Designing a minibinder against a Fis family transcriptional regulator

The target was a Fis family transcriptional regulator from Caballeronia, or possibly one domain of it.

Target sequence: MSKTDTHASNGGAAKRPQLKRSDLLPMPAATFRAASLRNHLALVALRQGFGNAEIAGDLLKAAYLTYYICGIDADEGSLETCVAAELTIKASVAHAKMAGEWTLKSDHAHYVEKMLCQHDAQLTTLGFRTIDAAARRLSQVLEDGGMPNLASKYMRVLKQRCESPTHLVPA

Starting binder sequence: MDWKKKLSRALERFKSNPEGMEELEEGIEEFIQFLKDNVESLPPEKRERKERRVEELREELRRLLEEVRRR

Predicted starting complex, target first:
Amino acid sequence: MSKTDTHASNGGAAKRPQLKRSDLLPMPAATFRAASLRNHLALVALRQGFGNAEIAGDLLKAAYLTYYICGIDADEGSLETCVAAELTIKASVAHAKMAGEWTLKSDHAHYVEKMLCQHDAQLTTLGFRTIDAAARRLSQVLEDGGMPNLASKYMRVLKQRCESPTHLVPA
Amino acid sequence: MDWKKKLSRALERFKSNPEGMEELEEGIEEFIQFLKDNVESLPPEKRERKERRVEELREELRRLLEEVRRR
């Protein structure tokens, strides 16, 4: 057996430190490209009248995941974009239930596009651990039979940011 | 804003990678097949028109793909 085994050049040691760095680095580029393509094609389909519950659901999950990724570092504009996207997609679902046709109001489609662009930026710049934690949160909510209501969550965030016990202590 | 311009911008990411254009072609083909499967599950009276529209979308996506390939 040779002492010159090249295991370390391509093997576990490089993978172990790289795997640890992968937790801090963005997802693999191929994974990002596949997810982004799917999301943008879903929006095209919805705009072009090829929507269905699965396509709308995929876009809603993207909006929910984007919101959860925003987390503790969120500015209000980023959260508001996700809320606007959610409302736009839900309006399309409600219209489909009433009229039997899947449409997306062109004036409102930019909210969903903006959300997808924000999502793309998150996936390419944030560490995988952050994305994965948000995905697990979303999966848990969905498994519990709930659906996120981003408008309600956002209103609570606004109230909490306006209500600070340390700033409101009677002087 | 024109959805073709927005989609084309998103597709540019595939050009800078080895096999990226193959990934793009496969992803579009899979998506079109997904739409065709959905249309096939519709009531018969809606099916023929939607099938033609899916083929029109497929052709539009093929033209965008060729445009991305050429720049």

All structures and changes in binding described here were predicted by a computational model, not observed in experiments.

1. The binder mutation Phe31His made the design much less likely to bind, by the model. Phe31, in the binder's second helix, had lain against Leu41, Ala42 and Ala45 of the target. Histidine still touched Leu41 and formed a hydrogen bond to its backbone, but it lost both alanines. A smaller, more polar ring was probably a poor cover for this nonpolar patch, even with the added bond. The starting sequence remained the best design so far.

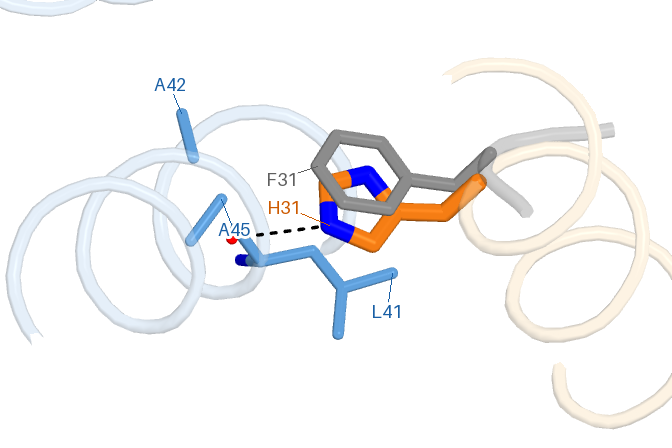
Phe31His beside target Leu41, Ala42 and Ala45, with the old side chain in gray, the new one in orange and the target's residues in blue. Dashes in these pictures mark polar contacts in a single prediction; only those that persist from model to model count as bonds in the text.

2. With Leu24Ile and Leu57Ile together, the model judged binding far less likely. In the binder's second helix, Leu24 had rested on target Leu37, which isoleucine only grazed. In the third helix, Ile57 kept leucine's contact with target Phe50 and added Gln48. Isoleucine is as hydrophobic as leucine but branches closer to the backbone, so shape may have been the difficulty. Neither mutation was tested alone, and neither was kept.

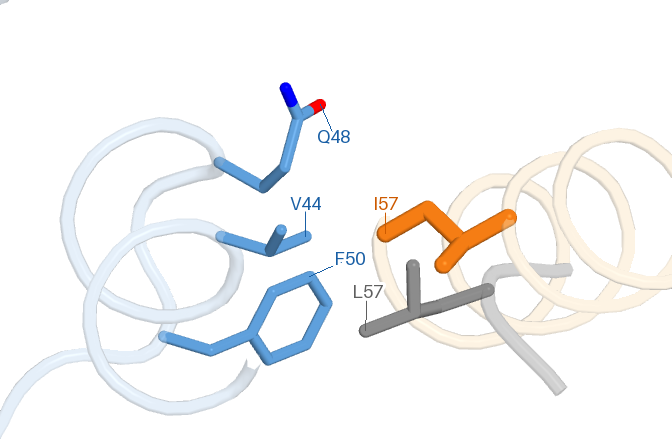
Leu57Ile with target Val44, Gln48 and Phe50.

3. Glu23Leu sharply reduced the predicted likelihood of binding and was discarded. Glu23, in the binder's second helix, had formed a salt bridge with target Arg33. Leucine touched target Ala30 instead, while binder Ser16 picked up a hydrogen bond to Arg33. The arginine seemed to be better served by a negatively charged partner than by these substitutes.

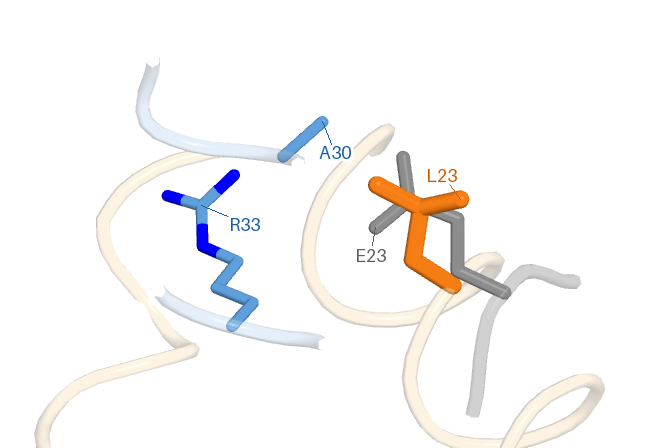
Leu in place of Glu at binder position 23, near target Ala30 and Arg33.

4. A design carrying Arg13Asn and Phe14Tyr, both in the first helix, was less likely to bind, by the model. Arg13 had leaned on target Phe32 and made a salt bridge with Asp120, whereas the short asparagine scarcely reached Phe32 and Arg33. Tyr14 preserved phenylalanine's contacts with target Arg33 and Leu37 and added a hydrogen bond to the Arg33 backbone. Binder Asp2 also came near target Glu113, a like charge. Lost reach at position 13 or this repulsion could have contributed, but the two mutations could not be judged separately. Both were dropped.

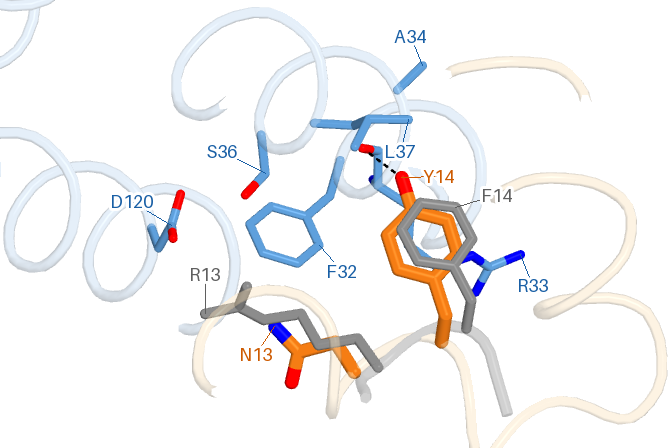
Arg13Asn and Phe14Tyr among target Phe32, Arg33, Ser36, Leu37 and Asp120.

5. Phe14Glu combined with Asn38Met also lowered the modelled chance of binding. Glu14 formed a salt bridge with target Arg33 but gave up the ring's contact with Leu37. In the second helix, Met38 traded asparagine's hydrogen bond to target Asn52 for contact with Phe50. Binder Ala10 lost target His40, and binder Trp3 lost Arg47 and Gln48. The new interactions apparently did not make up for a looser first helix, and the starting sequence was retained.

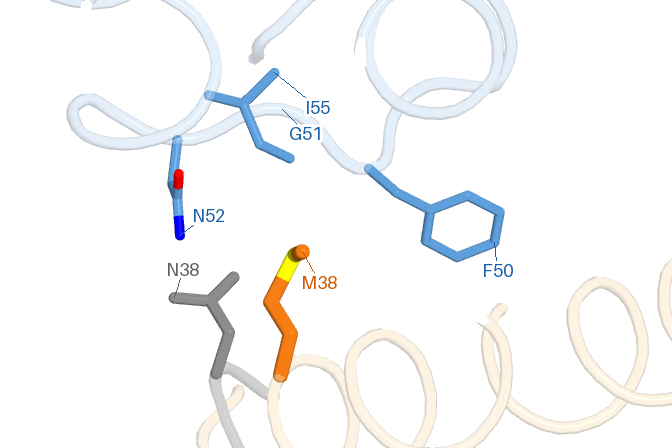
Asn38Met next to target Phe50, Gly51, Asn52 and Ile55.

6. The single mutation Leu11Phe made binding more likely, by the model. Leu11, in the first helix, had only brushed target Leu37, and the larger phenylalanine settled against it. Binder Arg13 gained contact with target Arg33, although Trp3 and Lys6 lost their contacts with target Gln48 and Glu113, respectively. The ring probably filled spare room beside a hydrophobic side chain. This became the best design so far, and Phe11 was carried forward.

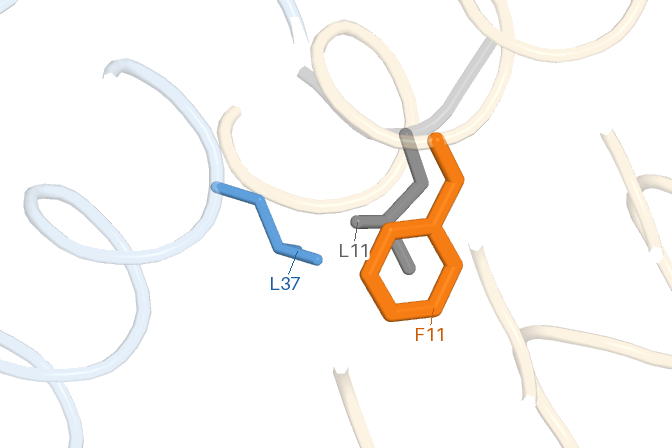
Leu11Phe and target Leu37.

7. The model rated the Arg53Phe design much less likely to bind than the best design so far. Arg53, in the third helix, had both lain against target Phe50 and donated a hydrogen bond to the backbone of Gln48. Phenylalanine touched both residues but could not make that bond. Contacts shifted in the first helix too, where Leu7 lost target His40. The position seemed to need arginine's combination of a long stem and a polar tip, and Arg53 stayed.

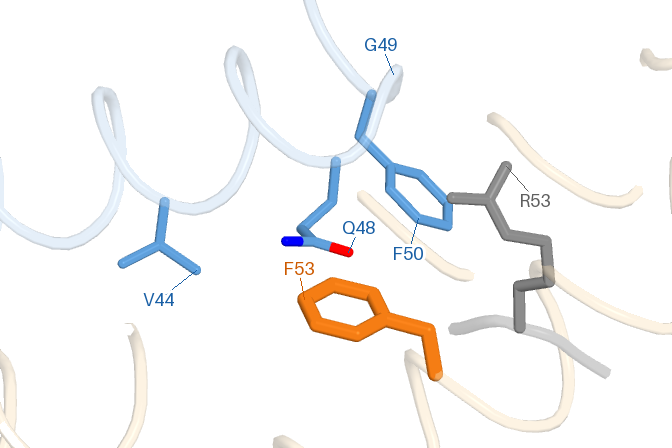
Arg53Phe with target Val44, Gln48, Gly49 and Phe50.

8. Pairing Phe11Leu with Met21Leu gave a design that was less likely to bind, by the model. Restored to leucine, position 11 again hardly reached target Leu37, and binder Leu7 lost target Leu41. Position 21, in the second helix, made no lasting contact with the target as either methionine or leucine. The result agreed with the benefit of Phe11 in design 6, although an indirect effect of Met21Leu could not be excluded. Neither mutation was adopted.

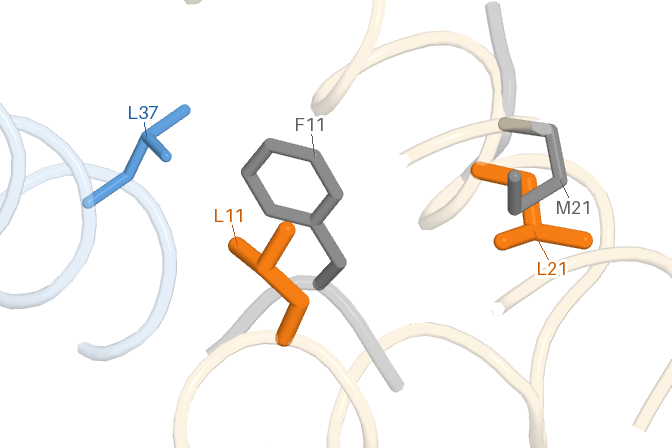
Phe11Leu and Met21Leu, shown with target Leu37.

9. Phe14Gln on its own left the binder far less likely to bind in the prediction. Glutamine stayed against target Arg33 and hydrogen-bonded to its backbone, but did not hold Leu37. The neighboring binder residue, Arg13, lost its contacts with target Phe32, Arg33 and Ser36. A new salt bridge between binder Asp2 and target Arg47 did not rescue the design. The ring at position 14 probably both covered Leu37 and steadied this end of the helix, and it was retained.

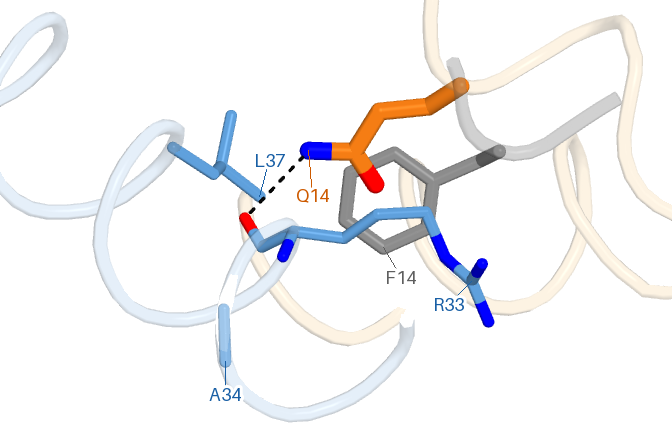
Phe14Gln beside target Arg33, Ala34 and Leu37.

10. Arg13Gln with Val54Ala was about as likely to bind as the best design so far, by the model. Gln13 remained against target Phe32 and Arg33 but lacked arginine's hydrogen bond to Ser36 and salt bridge with Asp120. Ala54, in the third helix, still touched target Phe50. Binder Asn38 gained contacts with Phe50, while binder Leu35 lost target Ala45. Either the polar contacts of Arg13 were dispensable or gains elsewhere offset their loss. With no clear advantage, the pair was not carried forward.

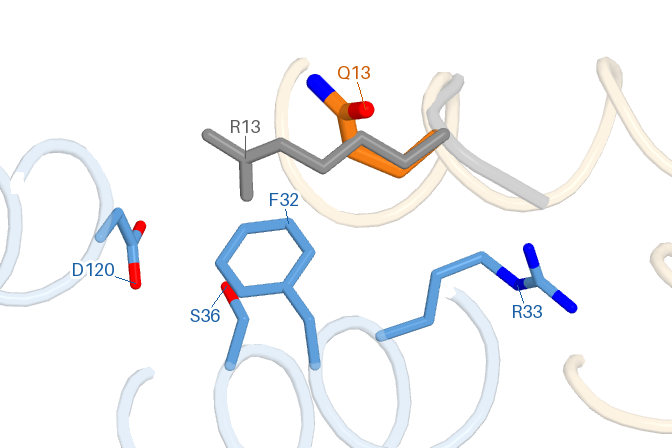
Arg13Gln among target Phe32, Arg33, Ser36 and Asp120.

11. After Phe14Ser, the predicted chance of binding fell steeply. The small serine made only glancing contact with target Arg33 and none with Leu37, and binder Arg13 also lost Arg33. As with glutamine, a polar side chain appeared unable to replace the broad nonpolar face of the ring. Phe14 was kept.

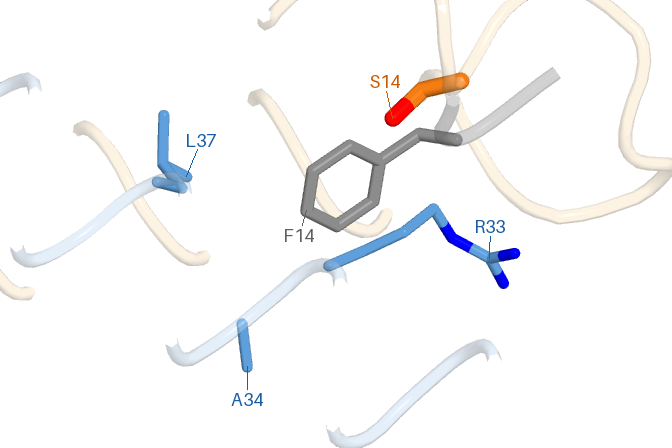
Phe14Ser near target Arg33, Ala34 and Leu37.

12. Phe31Met and Leu57Met together made a design much less likely to bind, by the model. Met31 held target Leu41 but, like histidine before it, lost Ala42 and Ala45. Met57 spread from target Phe50 onto Val44 and Ala45. If position 31 was responsible, hydrophobicity alone was not enough there and the breadth of the ring mattered, but the second mutation left this uncertain. Both were set aside.

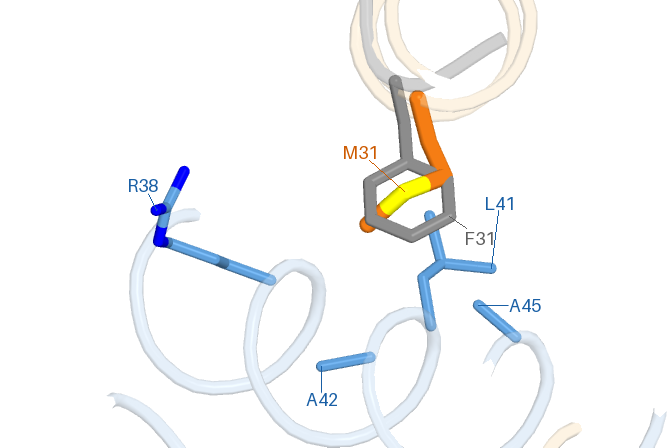
Phe31Met with target Arg38, Leu41, Ala42 and Ala45.

13. The model found binding far less likely with Phe14Pro and Phe34Ile. Phe14 had covered target Arg33 and Leu37, and Phe34, in the second helix, had lain against target Glu54 and Ile55. The mutant could not be placed reliably on the target, so its contacts offered no explanation. Proline lacks the backbone NH that a helix needs and may have distorted the first helix, while both mutations removed an aromatic ring. The design was abandoned.

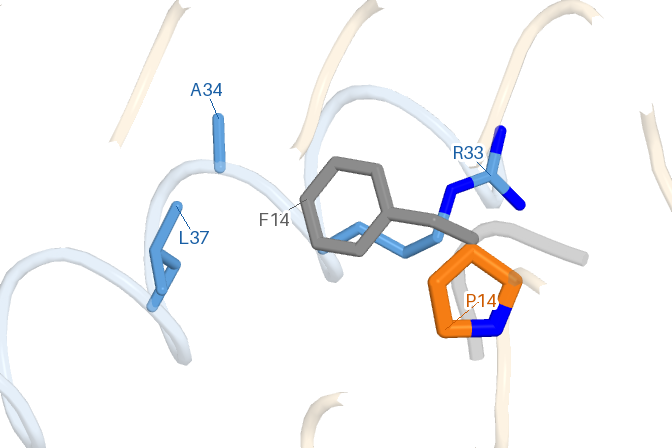
Phe14Pro, with target Arg33, Ala34 and Leu37 drawn.

14. Leu7Tyr plus Arg13Gln was much less likely to bind, according to the model. Leu7, in the first helix, had sat against target His40 and Leu41. Tyrosine hydrogen-bonded to His40 and reached Val44 and Glu113, but left Leu41. Gln13 made no consistent contact, and binder Phe11 lost target Leu37. Since Gln13 had been tolerated in design 10, the bulky tyrosine may have displaced the helix, though it was not tested alone. Neither mutation was kept.

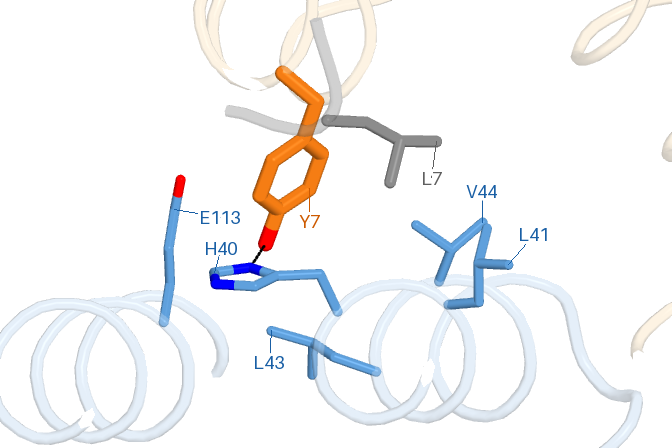
Leu7Tyr among target His40, Leu41, Leu43, Val44 and Glu113.

15. Combining Phe31Leu with Arg53Pro greatly lowered the modelled likelihood of binding. The mutations removed the ring over target Leu41, Ala42 and Ala45 and the arginine that bonded to the target's Gln48 backbone. No dependable arrangement of the complex emerged, so new contacts could not be assigned. Either loss, or a proline disrupting the third helix, could have accounted for the result. The best design so far was unchanged.

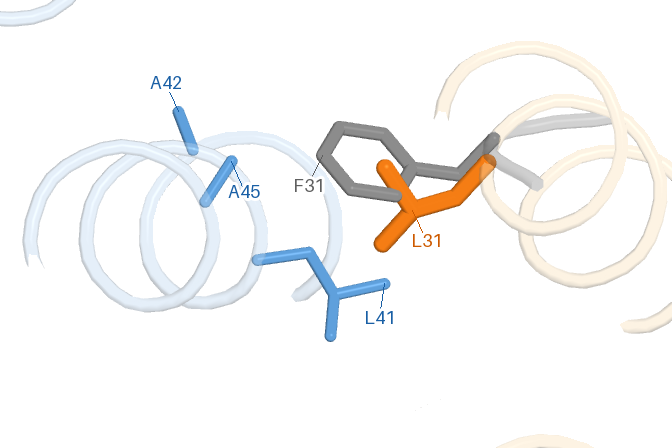
Phe31Leu, with target Leu41, Ala42 and Ala45 drawn.

16. By the model, Leu24Phe made the binder far less likely to bind. The ring kept leucine's contact with target Leu37 and added Arg33, but binder Leu7 lost target Leu41, and binder Arg13 lost Phe32 and Arg33. Extra bulk here may have pushed the first helix out of position. Together with the isoleucine in design 2, this suggested a space fitted to leucine's shape, and Leu24 stayed.

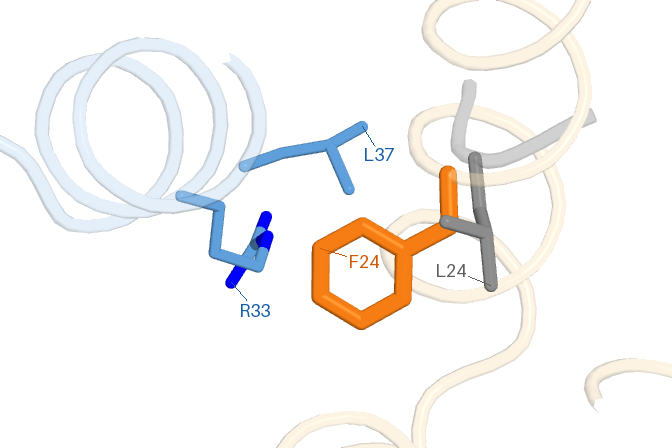
Leu24Phe beside target Arg33 and Leu37.

17. The design with Lys6Tyr and Phe34Tyr was more likely to bind, by the model. In the best design so far, Lys6 of the first helix had touched target Cys117. Tyr6 instead lay against His40, Leu43, Val44 and Glu113 and hydrogen-bonded to His40. Tyr34 preserved phenylalanine's contacts with target Glu54 and Ile55 while adding hydrogen bonds to Asn52 and Glu54. Both sites mix nonpolar surface with polar groups, which plausibly suited a ring bearing a hydroxyl. The gain could not be divided between the mutations, and both were carried forward into the new best design so far.

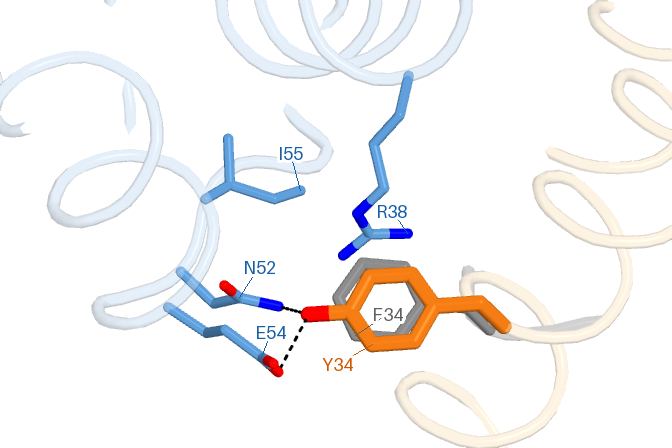
Phe34Tyr with target Arg38, Asn52, Glu54 and Ile55.

18. Ala10Glu with Leu61Val made binding much less likely in the model. Ala10, in the first helix, had sat against target His40, and Leu61, in the third, had reached target Leu41. Neither replacement kept a stable contact, and binder Tyr6 lost its hydrogen bond to His40 and its contacts with Leu43 and Glu113. Glutamate may have been too large and polar for a close approach, and valine too short to span the gap. Both mutations were discarded.

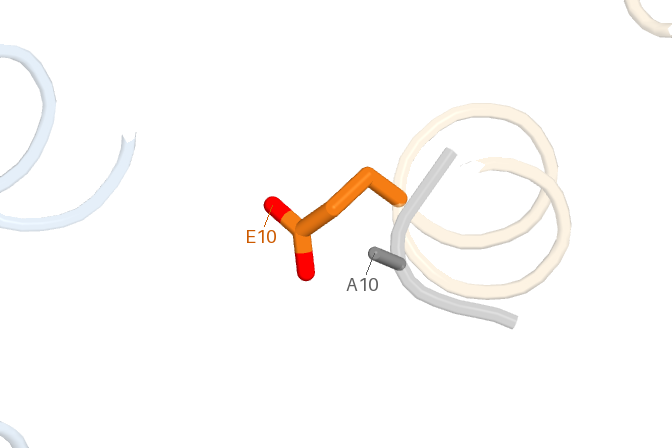
Ala10Glu, with the old binder laid onto the new pose and no target residue near enough to be drawn.

The best design overall was design 17, which differed from the start by Lys6Tyr, Leu11Phe and Phe34Tyr. By the model, it was far more likely to bind than the starting sequence, and its interface was predicted with confidence.

Final binder sequence: MDWKKYLSRAFERFKSNPEGMEELEEGIEEFIQYLKDNVESLPPEKRERKERRVEELREELRRLLEEVRRR

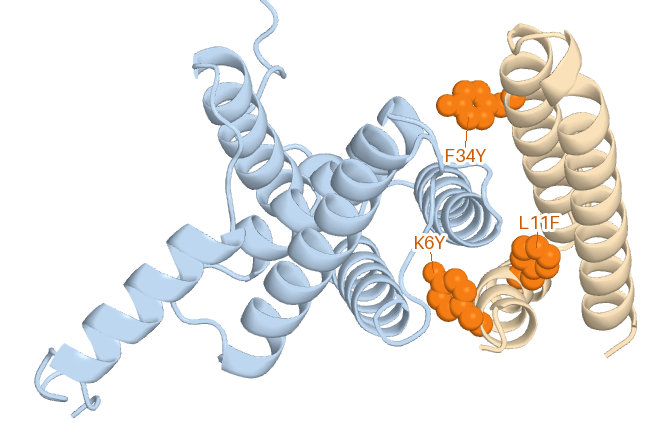
The whole final complex, with the target in pale blue, the binder in pale orange and the side chains that differ from the start as orange spheres.

For this target, the predictions favored well-fitted nonpolar side chains along the helical surface from Leu37 to Ala45. Target Leu37 was best covered by phenylalanines at binder positions 11 and 14 and a leucine at 24, while Leu41, Ala42 and Ala45 favored phenylalanine at 31. Around these anchors, the best design kept Trp3, Leu7, a small Ala10 and Leu61 against the same helix, and Leu35, Val54 and Leu57 against Phe50 in the target's adjoining loop.

At the more polar sites, the predictions favored an acid at binder position 23 for target Arg33 and an arginine at 53 for the Gln48 backbone. Tyrosines at 6 and 34 were favored as a pair, the first facing target His40 and the second Asn52 and Glu54. Positions 13 and 54 appeared more tolerant. The changes to avoid, by the model, were smaller or polar replacements for the rings at 14 and 31, extra bulk at 24, and nonpolar replacements at 23 and 53. Designs with proline in a helix, or with larger side chains at 7 or 10, also fared poorly, though always alongside another mutation. A new hydrogen bond tended to accompany a predicted gain only when the existing nonpolar contacts survived.